Q: The target is a response regulator transcription factor from Actinomycetes, possibly just one domain of it: MTADVQVWIVDDRPAFRRVAAAMISVSAGFTVAGEAASGEDAVELIRTRFGDETGLILMDINMPGIGGIEATRRIRDRHPELAVVLMSTYDTSDLPEEVSQCGAAGYVHKEALTPQLLTRLWRDLSPPTAPFRFRTPPL

The starting antibody Fv, numbered sequentially along each chain, is: VH: EVQLQESGAELVRPGTSVKMSCKAAGYSFLIKIFGWVKQRPGHGLEWIGDIIPQFGETNYNEKFKGKATLTADTSSSTAYMQLSSLTSEDSALYYCARLFFLFMINLMYWGQGTLVTVSA VL: DIVMTQSPASLSASVGETVTITCRASENVQNSATWYQQKQGKSPQLLVYNTTELMEGVPSRFSGSGSGTQFSLKINSLQPEDFGSYYCQHNSSSSLTFGTGTKLEIK

The predicted pose of the binder on its target:
């Protein structure tokens, strides 16, 4: 049996982290590896806790402090093998250019984050070093 | 917009149970989070809990554990709340509402409420 | 659980006045304060989320402010349609506790 994909959830809202963790828990092949409430905490968590496992970070864009885009840059700079997918409530047609330019592998709209989307997202992610390549369809 | 259809008013006896429903109209690929709120005169709004039918996840206000049971039927986009061991304290207007991440997990759409009257 | 305490419990004011309703959280809730308006006989309606963000269609005479444990809803130049009850709420934990409520009545 293949090892589960380890998922880190980064979002400043505990209620969202609860929902995301519940979604991952019912998704075959995925396990919650950890949570962070800020970009700064996510950078530190990954620096100290990430090993050789297959990993995915779900990273909220809109957080106080450095935020998700800068956190993605820092994590990807040190861990080019680790896939980061940005999250927000932005319409995908209105995404800032920085979303596709910070090293993230993709973007998901938070309202659309389901086990089916997670499975498709992971399937569509090429090797983690590939450019931005997944986006939730417009709502 | 999605509309919420709550079941009708209930007149019930103490010590019994009542089950009410809340149906989201239309189909959506979005996560559906149904929240439940109690309102009695003089007590304001009390959050009871929420359910995510697509994940089978429930979350309760501790005050309502053992009193309220939240269930759902994902295929019909319907959430249910059962209240058990009814007393006069359970006489209230019960709202169903939808929570959305776009609005930072707040109760954006509200039903019209289900009036429950517990009377001997 | 985080307790949200509103003040005042009731408030009488005239059309054209400016009023402020406050909400105190028992713990730091960051910028997660939410305000609802409930007119007599109607369901509550979301007015303000994330402390300062007005819902579409809410008049600019409404404003939310605060952070941490202290939050306010200010209504400039009250209109007849503004009278009713107001509730704050936080969403910084899994418990979505409402404030105790403020009834705004015509003087």
């Amino acid at each position: 049996m293949t090892a589960d994909v380890q998922v880190w959830i980064v979002d400043d809202r505990p209620a969202f982290r609860r929902v995301a963790a519940a979604m991952i828990s019912v998704s075959a092949g995925f396990t919650v590896a950890g949570e962070a409430a800020s970009g700064e905490d996510a950078v530190e968590l990954i620096r100290t806790r990430f090993g050789d496992e297959t990993g995915l970070i779900l990273m909220d864009i809109n957080m106080p402090g450095i935020g998700g885009i800068e956190a993605t840059r820092r994590i990807r700079d040190r861990h080019p093998e680790l896939a980061v997918v940005l999250m927000s409530t932005y319409d995908t047609s209105d995404l800032p250019e920085e979303v596709s330019q910070c090293g993230a592998a993709g973007y998901v709209h938070k309202e659309a984050l389901t086990p089916q989307l997670l499975t498709r997202l992971w399937r569509d992610l090429s090797p983690p070093t590939a450019p931005f390549r997944f986006r939730t369809p417009p709502l | 917009e999605v509309q919420l259809q709550e079941s009708g008013a209930e007149l019930v006896r103490p010590g019994t149970s009542v089950k009410m429903s809340c149906k989201a109209a239309g189909y959506s690929f979005l996560i559906k989070i149904f929240g439940w709120v109690k309102q009695r005169p003089g007590h304001g709004l009390e959050w009871i809990g929420d359910i995510i039918p697509q994940f089978g996840e429930t979350n309760y206000n501790e005050k309502f554990k053992g009193k309220a049971t939240l269930t759902a039927d994902t295929s019909s986009s319907t959430a249910y709340m059962q209240l058990s061991s009814l007393t006069s304290e359970d006489s209230a207007l019960y709202y169903c509402a939808r929570l959305f991440f776009l609005f930072m997990i707040n109760l954006m759409y509200w039903g019209q409420g289900t009036l429950v009257t517990v009377s001997a | 659980d985080i307790v949200m305490t509103q003040s005042p419990a009731s408030l009488s004011a005239s059309v054209g006045e400016t009023v402020t309703i406050t909400c105190r959280a028992s713990e730091n809730v960051q910028n997660s304060a939410t305000w609802y308006q409930q007119k007599q006989g109607k369901s509550p309606q979301l007015l303000v989320y994330n402390t300062t963000e007005l819902m579409e269609g809410v008049p600019s005479r409404f404003s939310g402010s605060g952070s941490g444990t202290q939050f306010s809803l200010k209504i400039n130049s009250l209109q007849p349609e503004d009278f009713g009850s107001y509730y704050c709420q936080h969403n910084s934990s899994s418990s979505l506790t409402f404030g105790t409520g403020t009834k705004l009545e015509i003087k």

A: All structures and outcomes discussed here are computed predictions, plausible but never checked by measurement.

Q: If VH isoleucine 31 to threonine and VH isoleucine 105 to serine were made, would you call the result a stronger or weaker binder?

A: Weaker, by prediction. In the starting design, VH Ile31 rests against the target's Glu111, with a hydrogen bond between their backbones, while VH Ile105 covers the target's Ala15 and Phe16. The mutant has no reliable placement on the target. Smaller, polar side chains may give up useful hydrophobic contact, though either edit could be responsible.

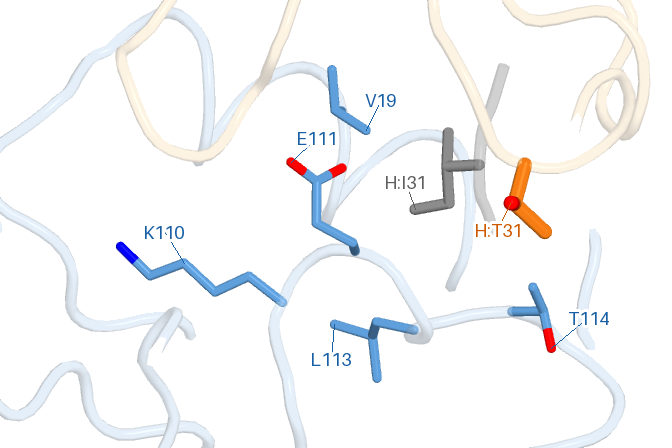
VH isoleucine 31 to threonine is overlaid on the earlier pose near target Val19, Glu111 and Leu113, with the old side chain gray, the new one orange and the target blue. Dashes in these pictures mark polar contacts in a single prediction; some don't hold up in repeat predictions, and the text doesn't count them.

Q: Does VL asparagine 31 to lysine strengthen how the binder holds onto the target?

A: No, predicted binding gets weaker. VL Asn31 only grazes the target's Arg13, and with lysine the model cannot settle on a binding arrangement. Bringing a positive charge near that arginine may be unfavorable.

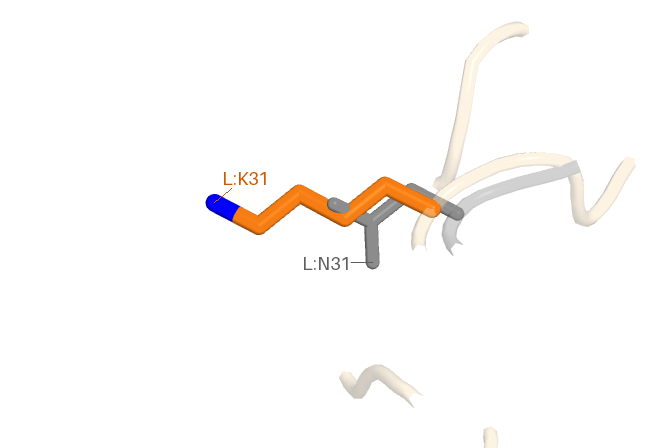
VL asparagine 31 to lysine is shown, with no target residue close enough to draw.

Q: How would binding shift with VH aspartate 50 to alanine, VL serine 92 to threonine and VL serine 93 to asparagine?

A: It would likely weaken. VH Asp50 forms a salt bridge with the target's Arg18, whereas both VL serines merely brush the target around Pro14. The mutant's position is uncertain. Alanine cannot pair with a charge, so the lost bridge is the natural suspect, but that edit is not tested alone.

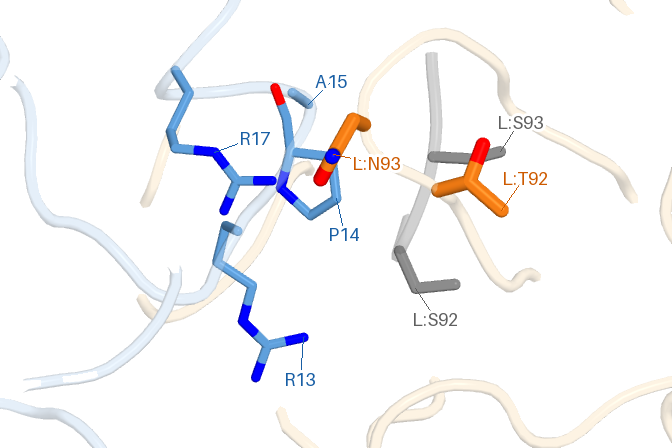
VL serine 92 to threonine and serine 93 to asparagine are overlaid on the earlier pose near target Arg13, Pro14 and Ala15.

Q: Would VH phenylalanine 55 to leucine make a stronger or weaker binder?

A: A weaker one, the model predicts. VH Phe55 lies on a hydrophobic patch formed by the target's Ala22, Met23 and Pro115, and the leucine mutant finds no dependable fit. Since leucine is also hydrophobic, the patch probably needs the ring's reach or flat shape as well.

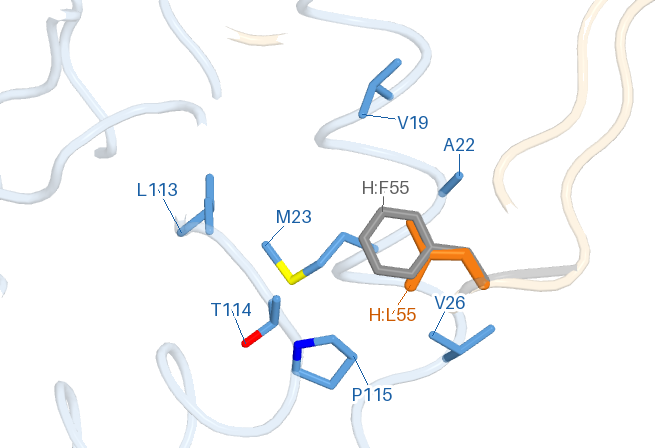
VH phenylalanine 55 to leucine is overlaid on the earlier pose near target Ala22, Met23 and Pro115.

Q: Do VH leucine 30 to tyrosine, VH leucine 102 to arginine and VL serine 94 to leucine strengthen the hold?

A: Yes, predicted binding strengthens greatly. VH Tyr30 keeps the leucine's contacts with the target's Glu111 and Leu139 and adds Ala112. VH Arg102 preserves the packing against target Thr89 and the backbone hydrogen bond to Glu111. VL Leu94 lies against target Pro14, Ala15 and Arg18, where serine only skimmed Arg18. VH Glu57 also gains a salt bridge to that arginine.

The larger side chains plausibly bury more surface, and arginine may suit the acidic Glu111, but their shares cannot be separated. All three edits carry forward in the best design so far.

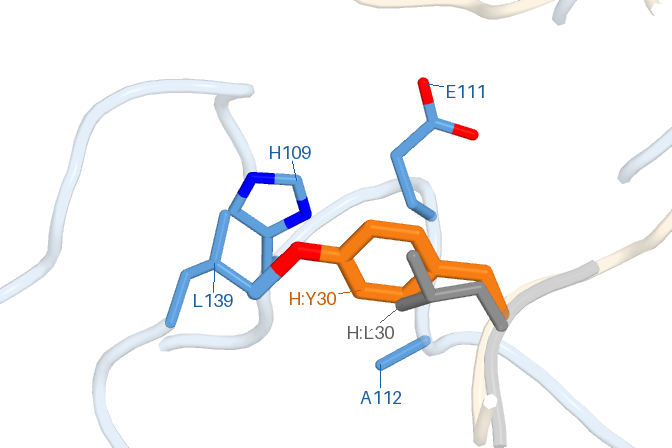
VH leucine 30 to tyrosine is shown beside target Glu111, Ala112 and Leu139.

Q: How would binding shift if that design took on VH isoleucine 52 to valine and VH threonine 58 to alanine?

A: It would probably weaken. VH Val52 still meets the target's Val19, and VH position 58 stays at the fringe of target Arg18. Elsewhere, VH Ile31 loses contact with target Leu113. Trimming these side chains may loosen the fit, but their own contacts do not explain the result.

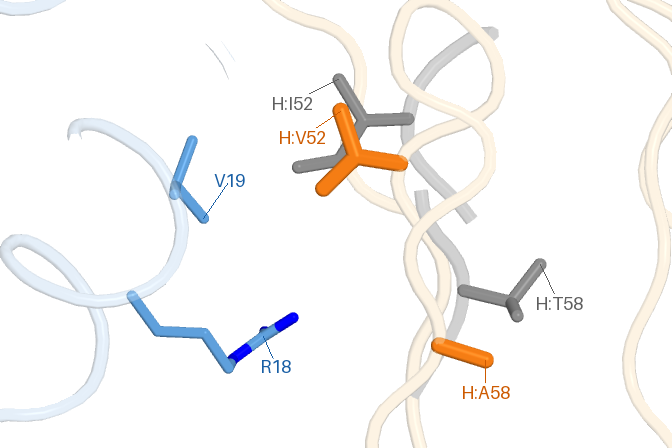
VH isoleucine 52 to valine and threonine 58 to alanine are shown with target Arg18 and Val19.

Q: With VH phenylalanine 55 to asparagine and VL serine 32 to threonine, is the binder stronger or weaker?

A: Weaker, in the prediction. VH Asn55 gives up the ring's hydrophobic patch and only brushes the target's Ala22 and Ser25. VL Thr32, like serine, hardly reaches target Arg13. The binder shifts: VH Tyr30 leaves target Glu111 and Leu139 for Pro115, and VH Ile31 meets target Met23 but loses its backbone bond to Glu111. This suggests the ring helps position the binder, although the VL edit may contribute.

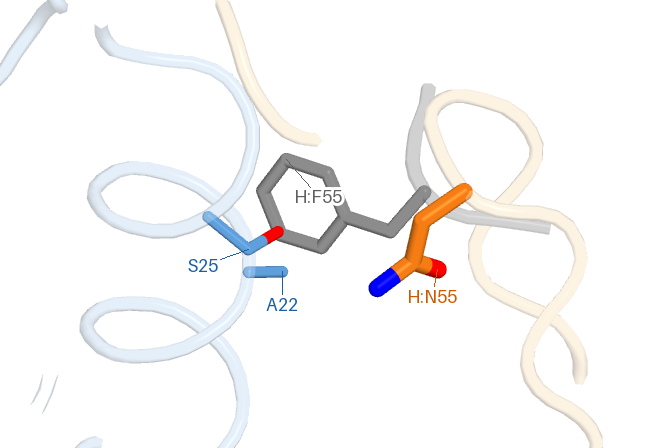
VH phenylalanine 55 to asparagine is shown near target Ala22 and Ser25, with the old binder overlaid on the new pose.

Q: Do VH isoleucine 52 to phenylalanine, VH isoleucine 105 to threonine and VL serine 32 to threonine tighten binding?

A: No, it is expected to get much weaker. VH Ile52 sits on the target's Val19, VH Ile105 on its Ala15, and VL Ser32 at the edge of its Arg13. The mutant yields no trustworthy complex. A ring may crowd position 52, or threonine may be too small and polar at 105, but neither idea is tested separately.

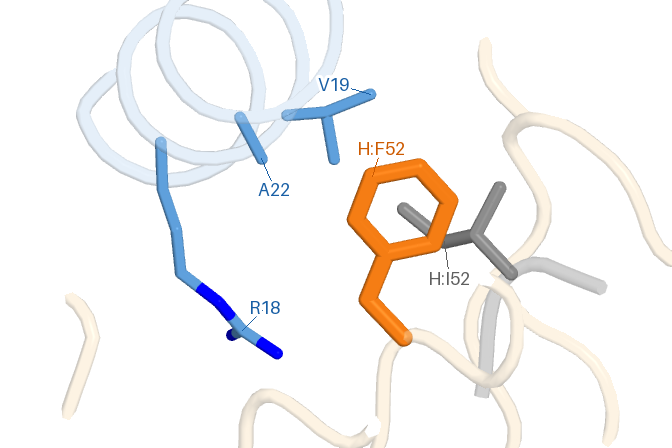
VH isoleucine 52 to phenylalanine is shown near target Arg18, Val19 and Ala22.

Q: What would VH glutamate 57 to asparagine, VH methionine 104 to glycine and VL serine 32 to methionine do to binding?

A: They would probably strengthen it. VH Asn57 loses the glutamate's salt bridge to the target's Arg18 and only lightly touches it and Ala22, though VH Ile52 now packs against Arg18. VH Gly104 trades methionine's packing on target Arg13 for a backbone hydrogen bond to it. VL Met32 reaches target Asp12 and Arg13, which serine scarcely engaged, and VH Ile105 also meets Arg13.

A snugger fit around Arg13 may outweigh the lost bridge. The three edits are kept together in the best design so far.

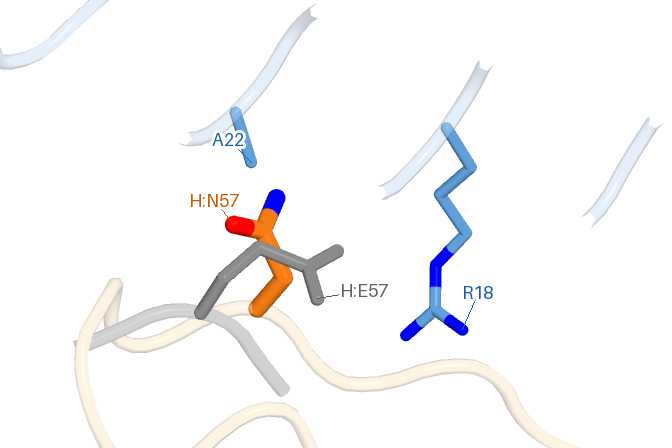
VH glutamate 57 to asparagine is shown beside target Arg18 and Ala22.

Q: Would you call the binder stronger or weaker after VH glycine 56 to aspartate?

A: Stronger, as modelled. Neither residue makes lasting contact with the target, and VH Phe55 even loses touch with target Pro115, so the contacts do not account for the gain. A change in loop shape or overall charge is possible. VH Asp56 joins the best design so far.

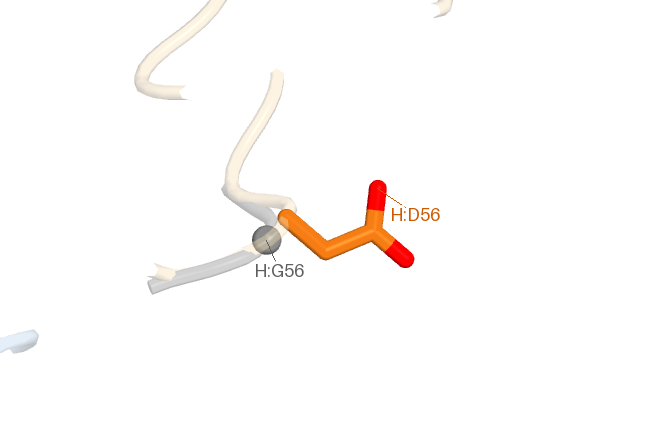
VH glycine 56 to aspartate is shown, with no target residue near enough to draw.

Q: Do VH isoleucine 31 to threonine and VH phenylalanine 55 to leucine strengthen the hold?

A: No, predicted binding gets far weaker. VH Thr31 keeps isoleucine's contacts with the target's Val19 and Leu113 and adds a hydrogen bond to the backbone of Glu111. VH Leu55 retains target Ala22 and Val26 but loses Met23. VH Phe29 also comes away from target Glu111 and Leu139, and VH Asn59 from Arg18. The new hydrogen bond apparently cannot repay the reduced packing.

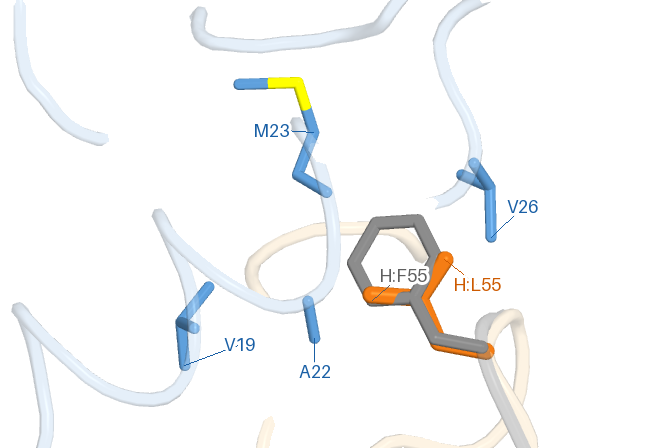
VH phenylalanine 55 to leucine is shown with target Val19, Ala22, Met23 and Val26.

Q: How would binding shift with VH phenylalanine 101 to isoleucine and VL serine 93 to isoleucine?

A: It would probably strengthen. VH Ile101 keeps the ring's contacts with the target's Phe16, Lys110 and Glu111 but gives up Val19. VL Ile93, like serine, only grazes target Pro14. VH Tyr30 returns to Glu111, VH Ile31 regains its backbone bond there, and VH Phe55 recovers target Pro115, while some other contacts go, including a backbone hydrogen bond from VH Asn57 to target Arg18.

The smaller residue at 101 may let its neighbors settle, though the VL edit could matter too. Both enter the best design so far.

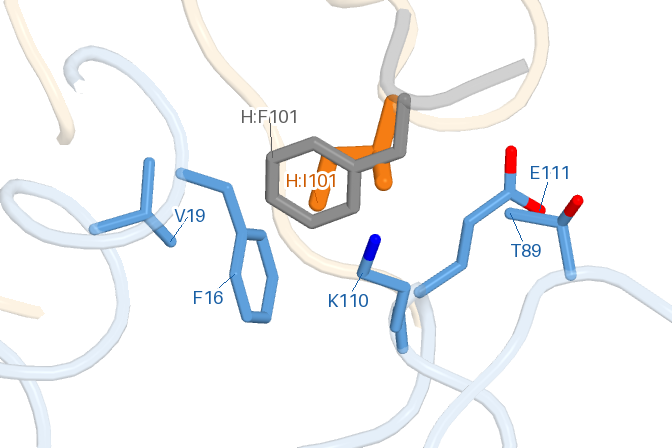
VH phenylalanine 101 to isoleucine is shown among target Phe16, Val19, Lys110 and Glu111.

Q: If VH isoleucine 31 to threonine were made alone, would the result be stronger or weaker?

A: Much weaker, by prediction. VH Ile31 packs against the target's Val19 and bonds backbone to backbone with Glu111, while the mutant cannot be placed with confidence. Threonine has the same backbone and similar branching, so the loss probably comes from its smaller, more polar side chain.

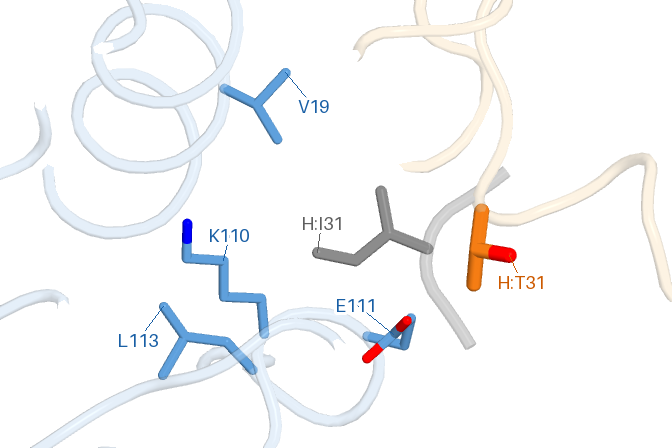
VH isoleucine 31 to threonine is shown near target Val19, Lys110, Glu111 and Leu113.

Q: Does VH isoleucine 31 to serine strengthen binding?

A: No, it is predicted to get far weaker, again without a convincing placement. Serine offers even less carbon to set against the target's Val19. Together with threonine, it suggests that hydrophobic bulk here helps seat the backbone against target Glu111.

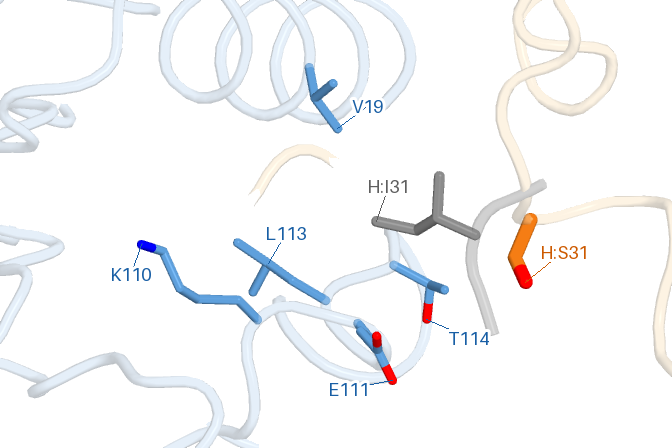
VH isoleucine 31 to serine is overlaid on the earlier pose near target Val19, Glu111 and Leu113.

Q: How would binding respond to VH phenylalanine 55 to leucine, VH isoleucine 101 to phenylalanine and VL isoleucine 93 to threonine?

A: It would likely weaken. VH Leu55 holds the target's Ala22 and Met23 but loses Val26 and Pro115. VH Phe101 regains target Val19 and a backbone hydrogen bond to Glu111, yet VH Tyr30 and Ile31 lose their packing and backbone bond, respectively, with Glu111. VL Thr93 remains marginal at target Pro14. The ring at 101 may displace those neighbors, but leucine at 55 has already proved unfavorable in an earlier prediction and could suffice.

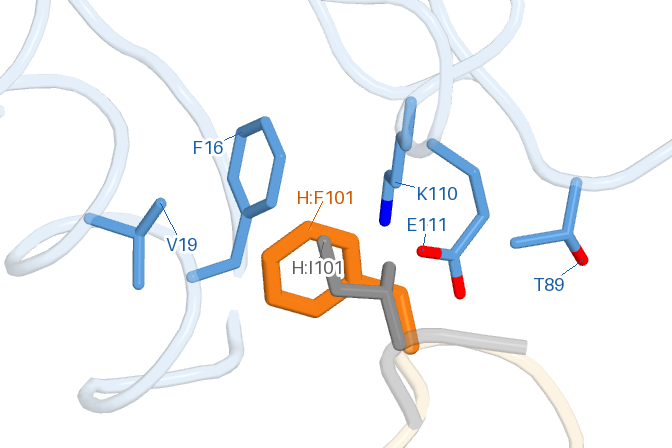
VH isoleucine 101 to phenylalanine is shown among target Phe16, Val19, Lys110 and Glu111.

Q: Would VH phenylalanine 55 to tyrosine, VH isoleucine 105 to leucine and VL asparagine 91 to isoleucine give a stronger or weaker binder?

A: A far weaker one is predicted. VH Tyr55 swaps the target's Val26 for Val19 and hydrogen-bonds to the backbone of target Leu113. VH Leu105 keeps target Ala15 but loses Phe16, and VL position 91 goes from brushing target Arg13 to brushing Ala15. VH Ile31, Ile52 and Arg102 lose packing against target Val19, Arg18 and Glu111, respectively. These changes of shape seem to disturb the wider fit, though no single edit can be blamed.

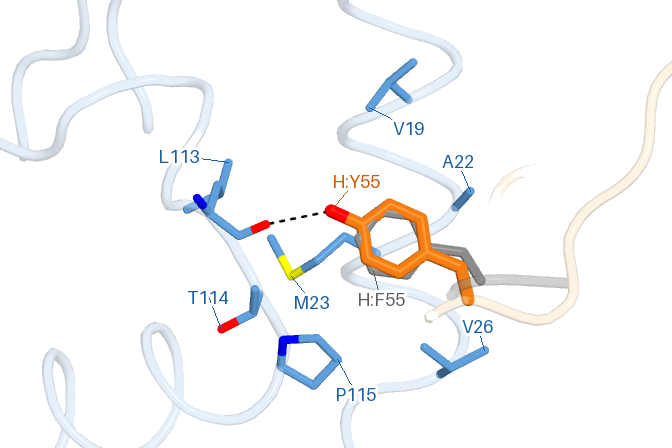
VH phenylalanine 55 to tyrosine is shown with target Val19, Ala22, Met23, Leu113 and Pro115.

Q: Which design is best overall?

A: The one carrying VH Tyr30, Asp56, Asn57, Ile101, Arg102 and Gly104 with VL Met32, Ile93 and Leu94. It is predicted to bind far better than the start, with a confidently modelled interface.

Its sequence is: VH: EVQLQESGAELVRPGTSVKMSCKAAGYSFYIKIFGWVKQRPGHGLEWIGDIIPQFDNTNYNEKFKGKATLTADTSSSTAYMQLSSLTSEDSALYYCARLFIRFGINLMYWGQGTLVTVSA VL: DIVMTQSPASLSASVGETVTITCRASENVQNMATWYQQKQGKSPQLLVYNTTELMEGVPSRFSGSGSGTQFSLKINSLQPEDFGSYYCQHNSILSLTFGTGTKLEIK

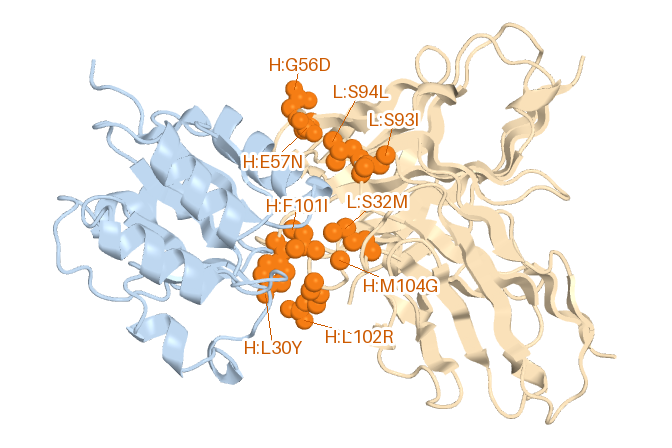
The whole final complex shows the target in pale blue, the binder in pale orange and the side chains that differ from the start as orange spheres.

Q: What does this target want from a binder?

A: The predictions favor hydrophobic cover on the target's helical face: VH Ile31 and Ile52 on Val19, VH Phe55 across Ala22, Met23, Val26 and Pro115, VH Ile101 and Ile105 on Phe16, and VL Leu94 on Pro14.

They also favor partners for its charged residues. Target Glu111 takes packing from VH Tyr30, a backbone bond from VH Ile31 and a salt bridge from VH Arg102. Target Arg18 pairs with VH Asp50 and hydrogen-bonds to VH Asn57. Target Arg13 has VL Met32 alongside and hydrogen bonds from VL Asn31 and Asn50.

Single edits argue for keeping aspartate at VH 56 and avoiding small polar residues at VH 31, leucine at VH 55 and lysine at VL 31. Replacing VH Asp50, Ile52 or Ile105 also looks unfavorable, though only in combined edits. An extra hydrogen bond appears to be a poor trade for lost packing.